The target is a bacterial GIY-YIG domain-containing protein: MKAYMYILLCSNGQYYVGSTKNLEKRLEEHQMGNGSNFTKKHLPVKLMYFEEFDSITLAFRREKQIQNWSQGKKEALIKGDIALLKKLSNS

The starting design is a 93-residue minibinder: MSERRRRIRRELEMLAGAVGMFASKSKEEREVFRDTEILVELFRKGRIEELKEAVKEKIEKYKRIEPNLESRGKVWARIFIRSAKRLLRELEQ

The two are predicted to dock like this:
């Protein structure tokens, strides 16, 4: 069973990072205001990025790794800018 | 705009938000984005009956191709199908 870490862009310009076994359902929950207290307050949300994993444990580990990244690092990941991501990680 | 038309716009905006950022990754991802753009254009032109028929056609398309897509493409097909079905329900009100 596959699992996903994902990043949403919220209406306040901030990113929300989560993990799930069912990305399409979880995205719908967020968009309908049933996802989390944070995303409910900052609708609409847009799916900006996801990574696929072989288990929810791995997806959750990735979520926790990224959750505390700066906005700039999250944006670098979303864009696929590996060089910028490395630069921001070493600052 | 009428209440019905506002609900249709909201569902279409949710669909576009769900699929729009992935336009450049693969042929399948670009196709989902382009199909969504077609739907948005029909709505913008006020062609609501054509929009309804196009949504039905696109749902059936993605249901048909999803089993043969790569794992990432399957995710996109399922996201599209789920959101497009909600849009279709509003179009059928």
């Amino acid at each position: 069973m596959k699992a996903y870490m994902y990043i949403l862009l919220c209406s306040n310009g901030q990113y929300y990072v989560g993990s799930t076994k069912n990305l399409e359902k979880r995205l719908e929950e967020h968009q309908m205001g049933n996802g989390s207290n944070f995303t409910k307050k900052h609708l609409p949300v847009k799916l900006m990025y996801f990574e696929e994993f072989d288990s929810i444990t791995l997806a959750f580990r990735r979520e926790k790794q990224i959750q505390n990244w700066s906005q700039g690092k999250k944006e670098a990941l979303i864009k696929g800018d590996i060089a910028l991501l490395k630069k921001l990680s070493n600052s | 705009m009428s209440e019905r038309r506002r609900r249709i716009r909201r569902e279409l905006e949710m669909l576009a938000g769900a699929v729009g950022m992935f336009a450049s990754k693969s042929k399948e991802e670009r196709e989902v984005f382009r199909d969504t753009e077609i739907l948005v254009e029909l709505f913008r032109k006020g062609r609501i009956e054509e929009l309804k028929e196009a949504v039905k056609e696109k749902i059936e398309k993605y249901k048909r191709i999803e089993p043969n897509l790569e794992s990432r493409g399957k995710v996109w097909a399922r996201i599209f199908i789920r959101s497009a079905k909600r849009l279709l329900r509003e179009l059928e009100q």

The site combines a helical stretch of the target, from L23 to M32, with strand residues Y4, K46 to F50, and E52. The binder covers it with helices 1 and 4. All structures and binding outcomes here come from computation, and none is measured. Each variant is made from the best design so far, called the parent, and compared with it. Residues belong to the binder unless marked as the target's.

## Variant 1

Problem: How do G to A at position 17, A to G at 23 and S to K at 24 look for binding?

Solution: Promising: predicted binding improves, and this becomes the parent. In helix 1, G17 makes a backbone hydrogen bond with target L47, whereas A17 only grazes that area. Positions 23 and 24 have no lasting target contact before or after, so the contacts leave the gain unexplained.

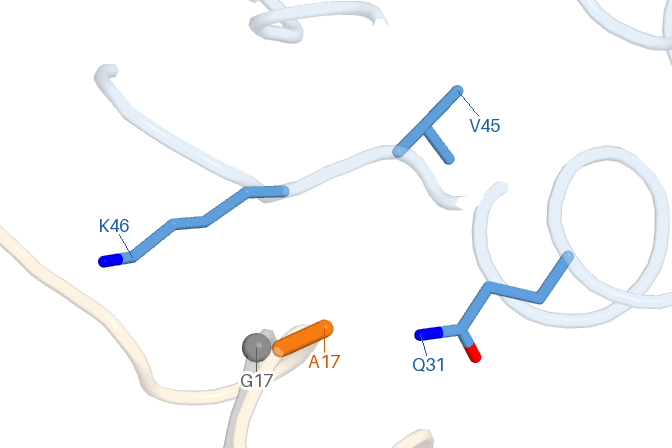
G to A at position 17, with the old residue gray, the new orange, and target Q31, V45 and K46 blue. Here and below, any dashes link polar atoms that lie close in one sampled model; only those that persist from model to model count as bonds in the text.

## Variant 2

Problem: Would E to F at position 11 make the design bind less well than the parent?

Solution: Yes, it is predicted to bind less well. Unlike the glutamate, the ring rests on target E28 and M32, but M14 loses its backbone hydrogen bond to target Q31. In this parent, the added packing may not repay that loss.

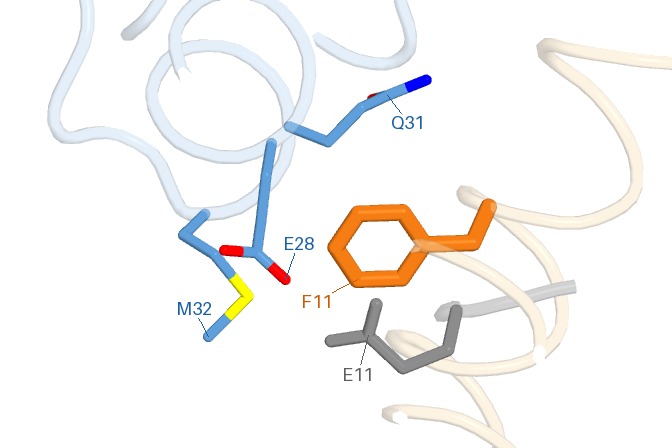
E to F at position 11 near target E28, Q31 and M32, with the old binder overlaid on the new pose.

## Variant 3

Problem: Determine whether a variant with M to R at position 14, F to L at 22 and R to L at 72 retains, exceeds or falls short of the parent's binding.

Solution: It falls short in the prediction. Position 14 stops packing against target Q31 and M32, position 22 loses target K46, and L72 cannot replace arginine's hydrogen bond to the target F50 backbone. Any of these losses could contribute.

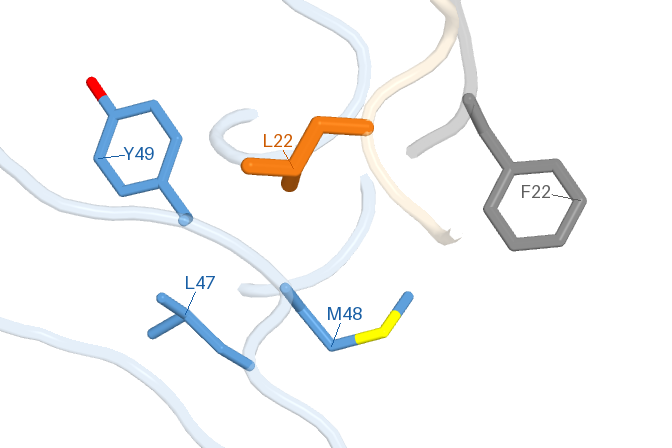
F to L at position 22 near target L47, M48 and Y49, with the old binder overlaid on the new pose.

## Variant 4

Problem: Does A to H at position 18 make the association less stable?

Solution: Yes, the modelled association is far less stable. A18 sits just within reach of target L27, Q31 and L47, and with histidine the binder cannot be placed reliably. The ring is probably too large for this space.

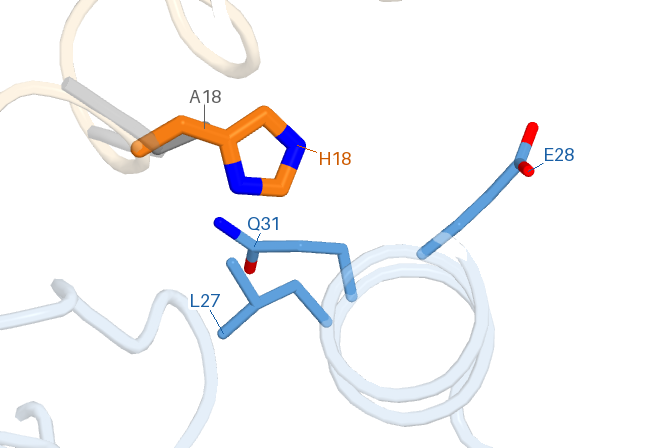
A to H at position 18, with target L27, E28 and Q31.

## Variant 5

Problem: How do A to W at position 17, F to S at 22 and G to L at 23 look for binding?

Solution: Poor; predicted binding deteriorates sharply. W17 lies against target P44, V45 and K46, and L23 reaches target M48 and I78. However, S22 gives up the ring's contacts with target K46 and M48, and M14 leaves target M32. New hydrophobic contacts need not make up for old ones.

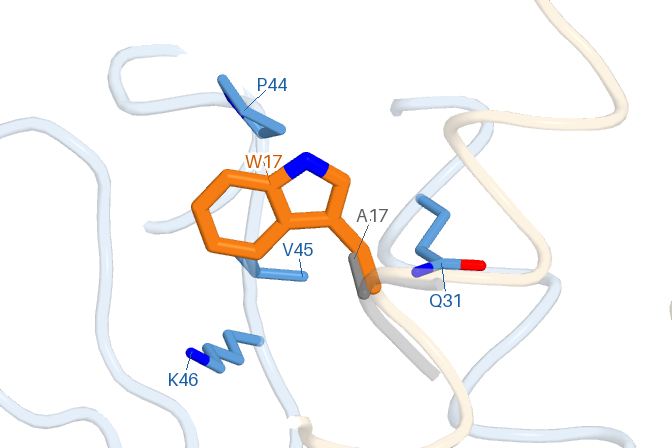
A to W at position 17, with target Q31, P44, V45 and K46.

## Variant 6

Problem: Would a variant with G to S at position 20, R to M at 72 and R to N at 78 bind less well?

Solution: Yes, far less well by prediction, with no dependable pose. In the parent, G20 skims target K46 and L47, R72 hydrogen-bonds to the target F50 backbone, and R78 leans on target E24. Crowding at 20 or losing either arginine could be responsible.

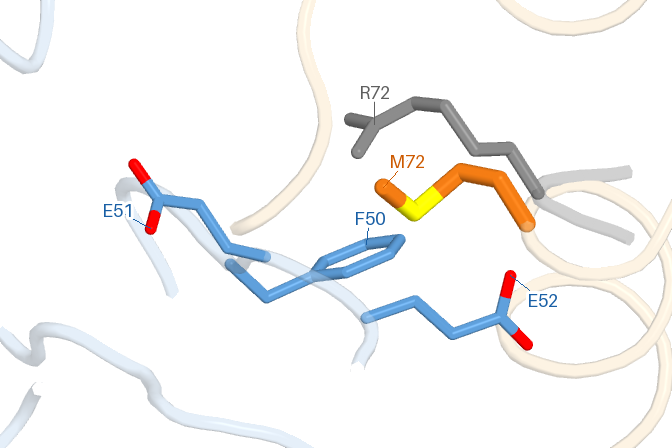
R to M at position 72, overlaid on the parent's pose near target F50, E51 and E52.

## Variant 7

Problem: Determine whether I to W at position 79 retains, exceeds or falls short of the parent's binding.

Solution: Computed binding falls far short. I79, in helix 4, fits against target E24 and L27, while tryptophan yields no credible complex. Its bulky indole probably cannot fit between the helices.

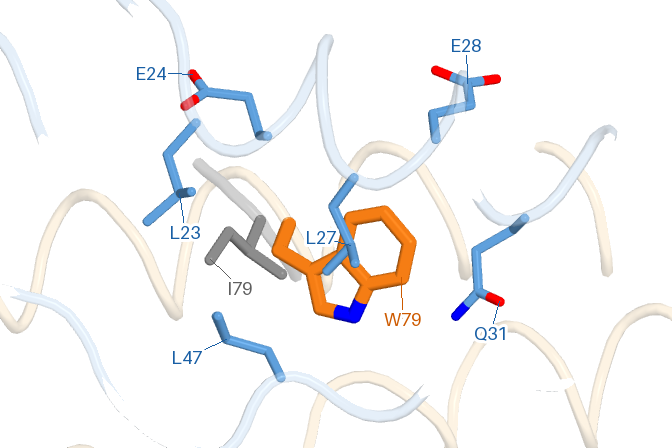
I to W at position 79, with target L23, E24, L27 and neighbors.

## Variant 8

Problem: Do E to I at position 11, A to S at 18 and W to L at 76 make the association less stable?

Solution: Yes, predicted stability drops greatly. I11 makes no lasting contact, S18 only brushes target L27 and Q31, and L76 loses tryptophan's packing with target L47 and F50. Despite new packing elsewhere, the hydrogen bonds from M14 and R72 disappear. No single replacement can be blamed.

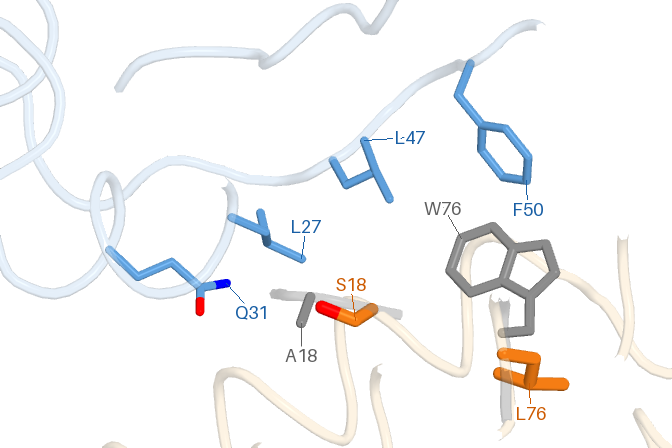
A to S at position 18 and W to L at 76, with target L27, Q31, L47 and F50.

## Variant 9

Problem: How do M to R at position 14, R to K at 78 and R to L at 82 look for binding?

Solution: Poor; expected binding deteriorates severely, and no clear pose emerges. Leucine cannot keep R82's salt bridge to target E28. That is one plausible cause, but the side chains meeting target Q31, M32 and E24 change too.

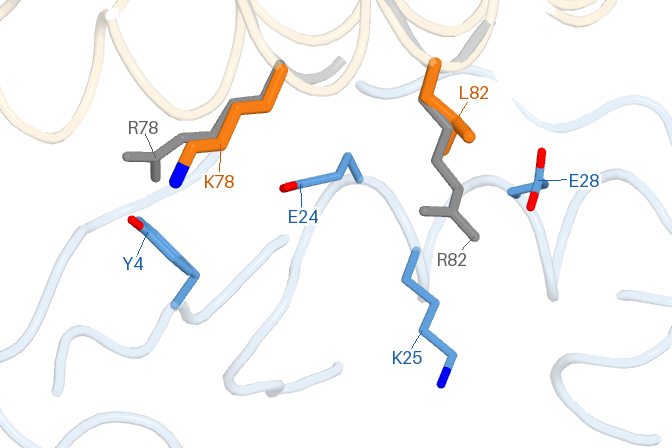
R to L at position 82 and R to K at 78, overlaid on the parent's pose near target Y4, E24, K25 and E28.

## Variant 10

Problem: Would a variant with E to F at position 11, A to S at 18 and I to R at 38 bind less well?

Solution: No, it is predicted to bind better and becomes the parent. F11 gains contact with target M32. Where alanine makes only glancing contact, S18 packs against target L27 and hydrogen-bonds to target Q31, perhaps offsetting M14's lost bond to that residue. Position 38, in helix 2, stays off the interface. F11 alone is unfavorable in variant 2, so context appears to matter.

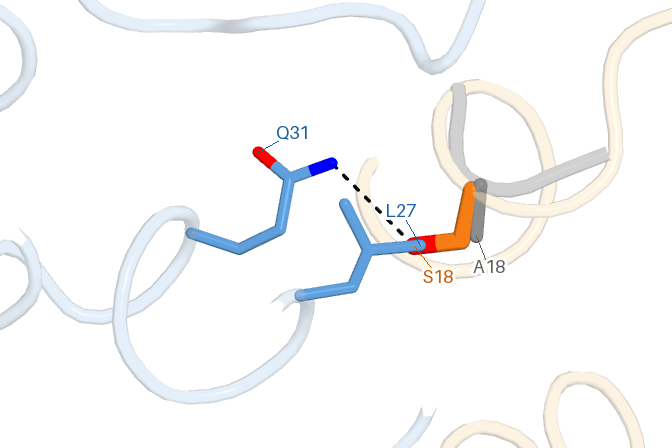
A to S at position 18, with target L27 and Q31.

## Variant 11

Problem: Determine whether a variant with F to E at position 11, A to G at 17 and I to L at 79 retains, exceeds or falls short of the parent's binding.

Solution: Its predicted binding falls short. Backbone hydrogen bonds return at positions 14 and 17, but position 11 lets go of target M32, and both 79 and 18 lose target L27. The lost nonpolar packing may outweigh the restored bonds.

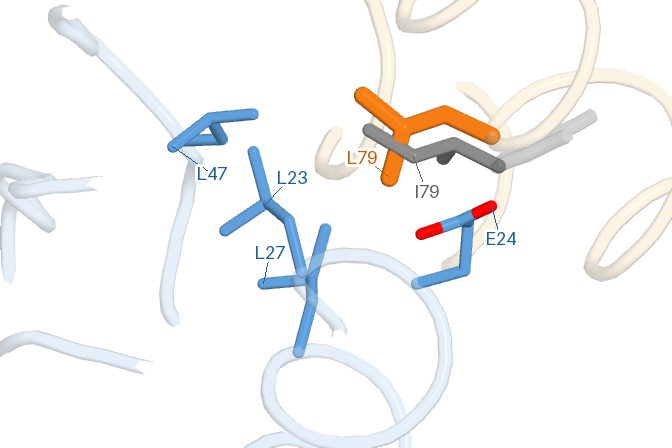
I to L at position 79, with target L23, E24, L27 and L47.

## Variant 12

Problem: Does W to A at position 76 make the association less stable?

Solution: No, the modelled association becomes far more stable, and this is the new parent. Alanine gives up tryptophan's contacts with target L47 and F50, and F22 also sheds contacts. Meanwhile, M21 gains target L47 and Y49, and A17 gains target K46. Removing the indole may let helix 1 settle against the target strand.

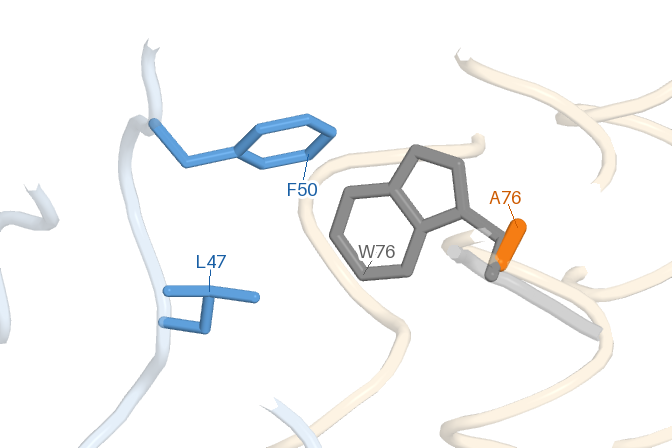
W to A at position 76, with target L47 and F50.

## Variant 13

Problem: How do S to V at position 18, V to W at 75 and R to L at 86 look for binding?

Solution: Poor; predicted binding is much weaker, and the binder sits differently. Valine lacks serine's hydroxyl for bonding to target Q31. Position 75 moves from target Y4 and F50 to target M48, I78 and K79, while position 86 moves from near target E28 to target F50 and E52. The original fit apparently cannot accommodate this combination.

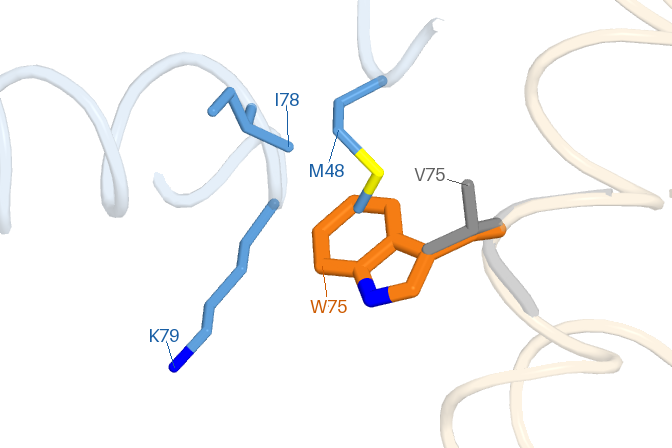
V to W at position 75 near target M48, I78 and K79, with the old binder overlaid on the new pose.

## Variant 14

Problem: Would F to E at position 11 make the design bind less well?

Solution: Yes, less well according to the model. Glutamate loses the ring's contact with target M32, and M21 disengages from target L47, M48 and Y49. F11 seems to help seat helix 1 in this parent, although variant 2 shows that its value depends on the surrounding sequence.

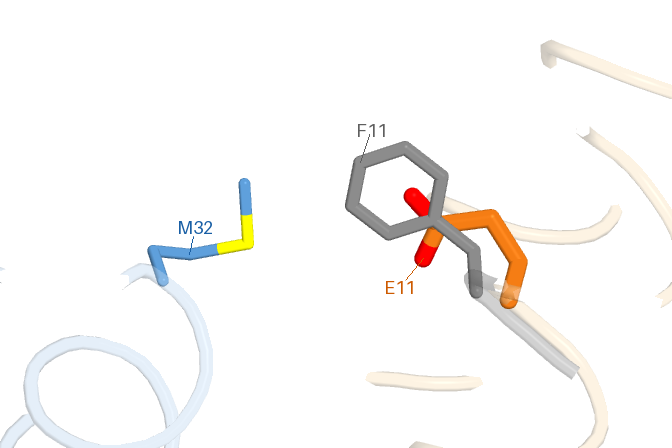
F to E at position 11, with target M32.

## Variant 15

Problem: Determine whether a variant with M to V at position 14, S to T at 18 and V to S at 75 retains, exceeds or falls short of the parent's binding.

Solution: Expected binding falls far short, with no trustworthy pose. Beta-branched residues at 14 and 18 may fit poorly around target Q31, and serine is a polar substitute for the valine against target Y4 and F50. These effects cannot be separated.

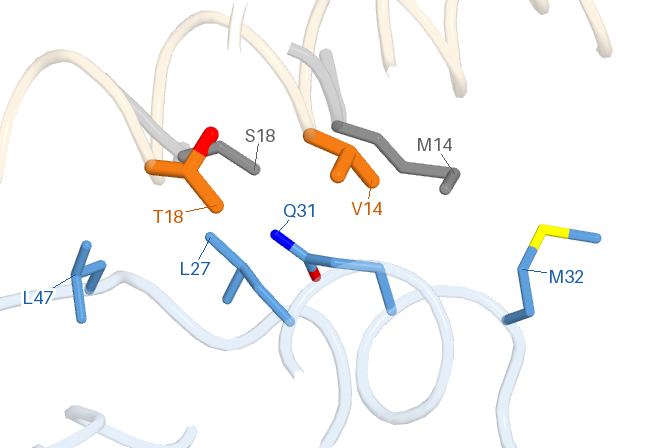
S to T at position 18 and M to V at 14, overlaid on the parent's pose near target L27, Q31, M32 and L47.

## Variant 16

Problem: Does A to L at position 17 make the association less stable?

Solution: No, computed stability is about the same, so the parent keeps alanine. Leucine preserves the contact with target K46 and the backbone hydrogen bond that A17 now makes with target L47. It also reaches target P44, without evident benefit.

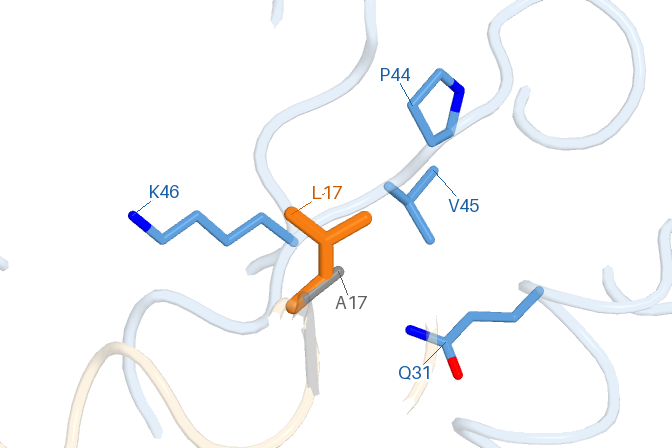
A to L at position 17, with target Q31, P44, V45 and K46.

## Variant 17

Problem: How do S to V at position 18, I to K at 79 and R to Y at 82 look for binding?

Solution: Poor; predicted binding declines steeply, and the placement is uncertain. The replacements remove the hydroxyl beside target Q31 and the charge paired with target E28. Lysine may also be costly where isoleucine meets the nonpolar target L23 and L27.

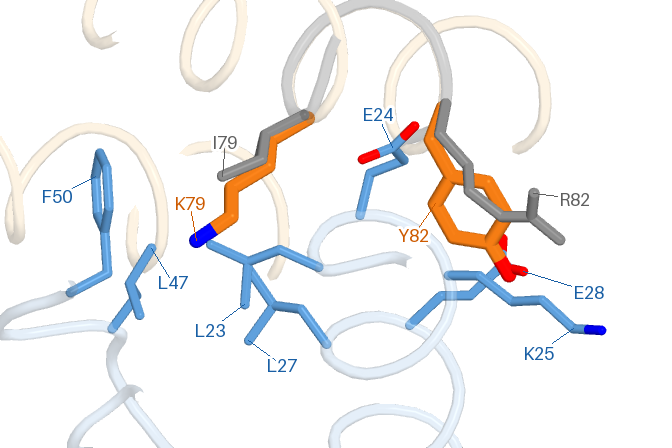
R to Y at position 82 and I to K at 79, overlaid on the parent's pose near target L23, E24, L27 and E28.

## Variant 18

Problem: Would a variant with M to L at position 21, R to K at 72 and R to K at 82 bind less well?

Solution: Yes, it is expected to bind far less well. Both lysines keep the arginines' contacts, but the pose shifts and L21 loses methionine's hold on target L47 through F50. This points to position 21, without isolating it.

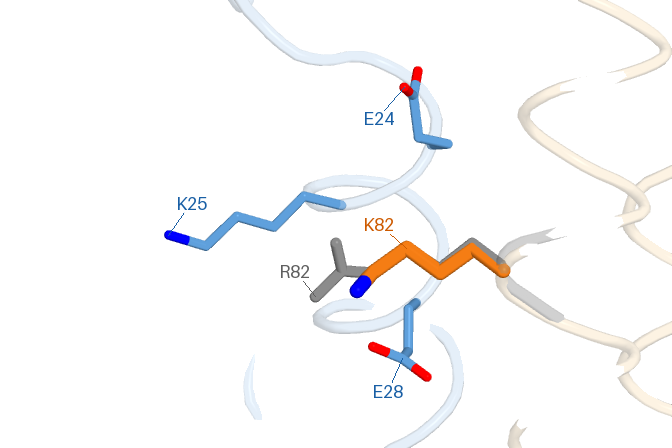
R to K at position 82, with target E24, K25 and E28.

## Variant 19

Problem: Determine whether a variant with M to Q at position 21, R to L at 72 and I to A at 79 retains, exceeds or falls short of the parent's binding.

Solution: Modelled binding falls far short, and no convincing complex forms. Glutamine brings polarity to the hydrophobic target strand, leucine's side chain cannot hydrogen-bond to the target F50 backbone, and alanine offers target L23 and L27 little surface. Each may contribute.

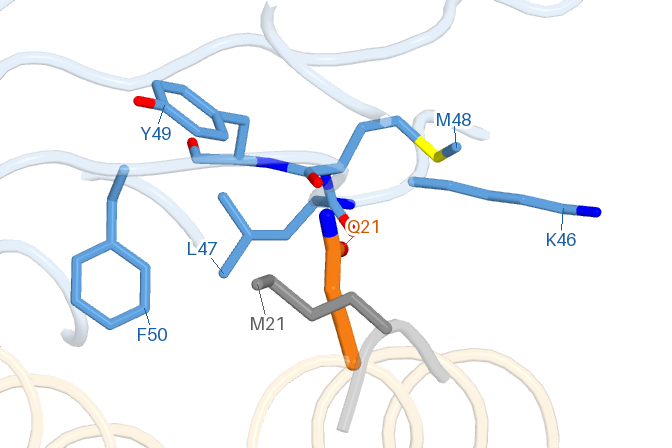
M to Q at position 21, overlaid on the parent's pose near target K46 through F50.

## What the target wants

The best design is variant 12, predicted to bind far better than the start: MSERRRRIRRFLEMLAASVGMFGKKSKEEREVFRDTERLVELFRKGRIEELKEAVKEKIEKYKRIEPNLESRGKVAARIFIRSAKRLLRELEQ

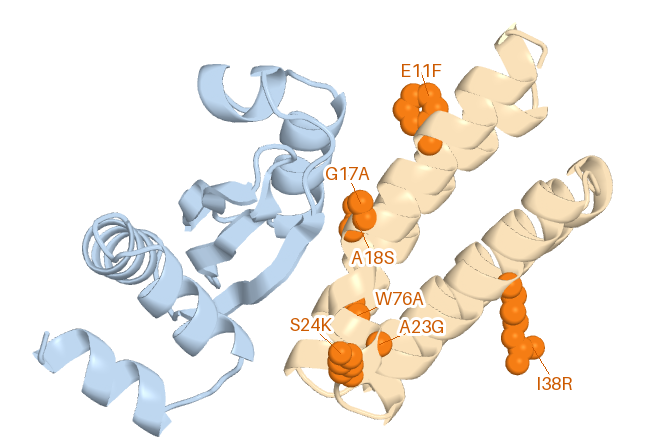
The final complex, with the target pale blue, the binder pale orange, and side chains that differ from the start as orange spheres.

This design carries forward F11, A17, S18, G23, K24, R38 and A76.

On helix 1, the predictions favor flexible, nonpolar methionines at 14, against target Q31 and M32, and at 21, along target L47 through F50. They favor a small residue at 18, where serine can hydrogen-bond to target Q31. Position 17 accepts alanine or leucine, and phenylalanine at 11 helps in the final context.

On helix 4, the favored design has compact hydrophobic residues at 75, on target Y4 and F50, and at 79, on target L23 and L27. Polar contacts flank them: S71 hydrogen-bonds to target E52, R72 bonds to the target F50 backbone, R78 rests on target E24, and positively charged R82 pairs with target E28. Support for most of these choices comes from contacts and combined replacements, so it is tentative.

The clearest predicted preferences concern size: avoid bulky rings at 18 and 79, and choose alanine over tryptophan at 76, even though the larger residue touches the target.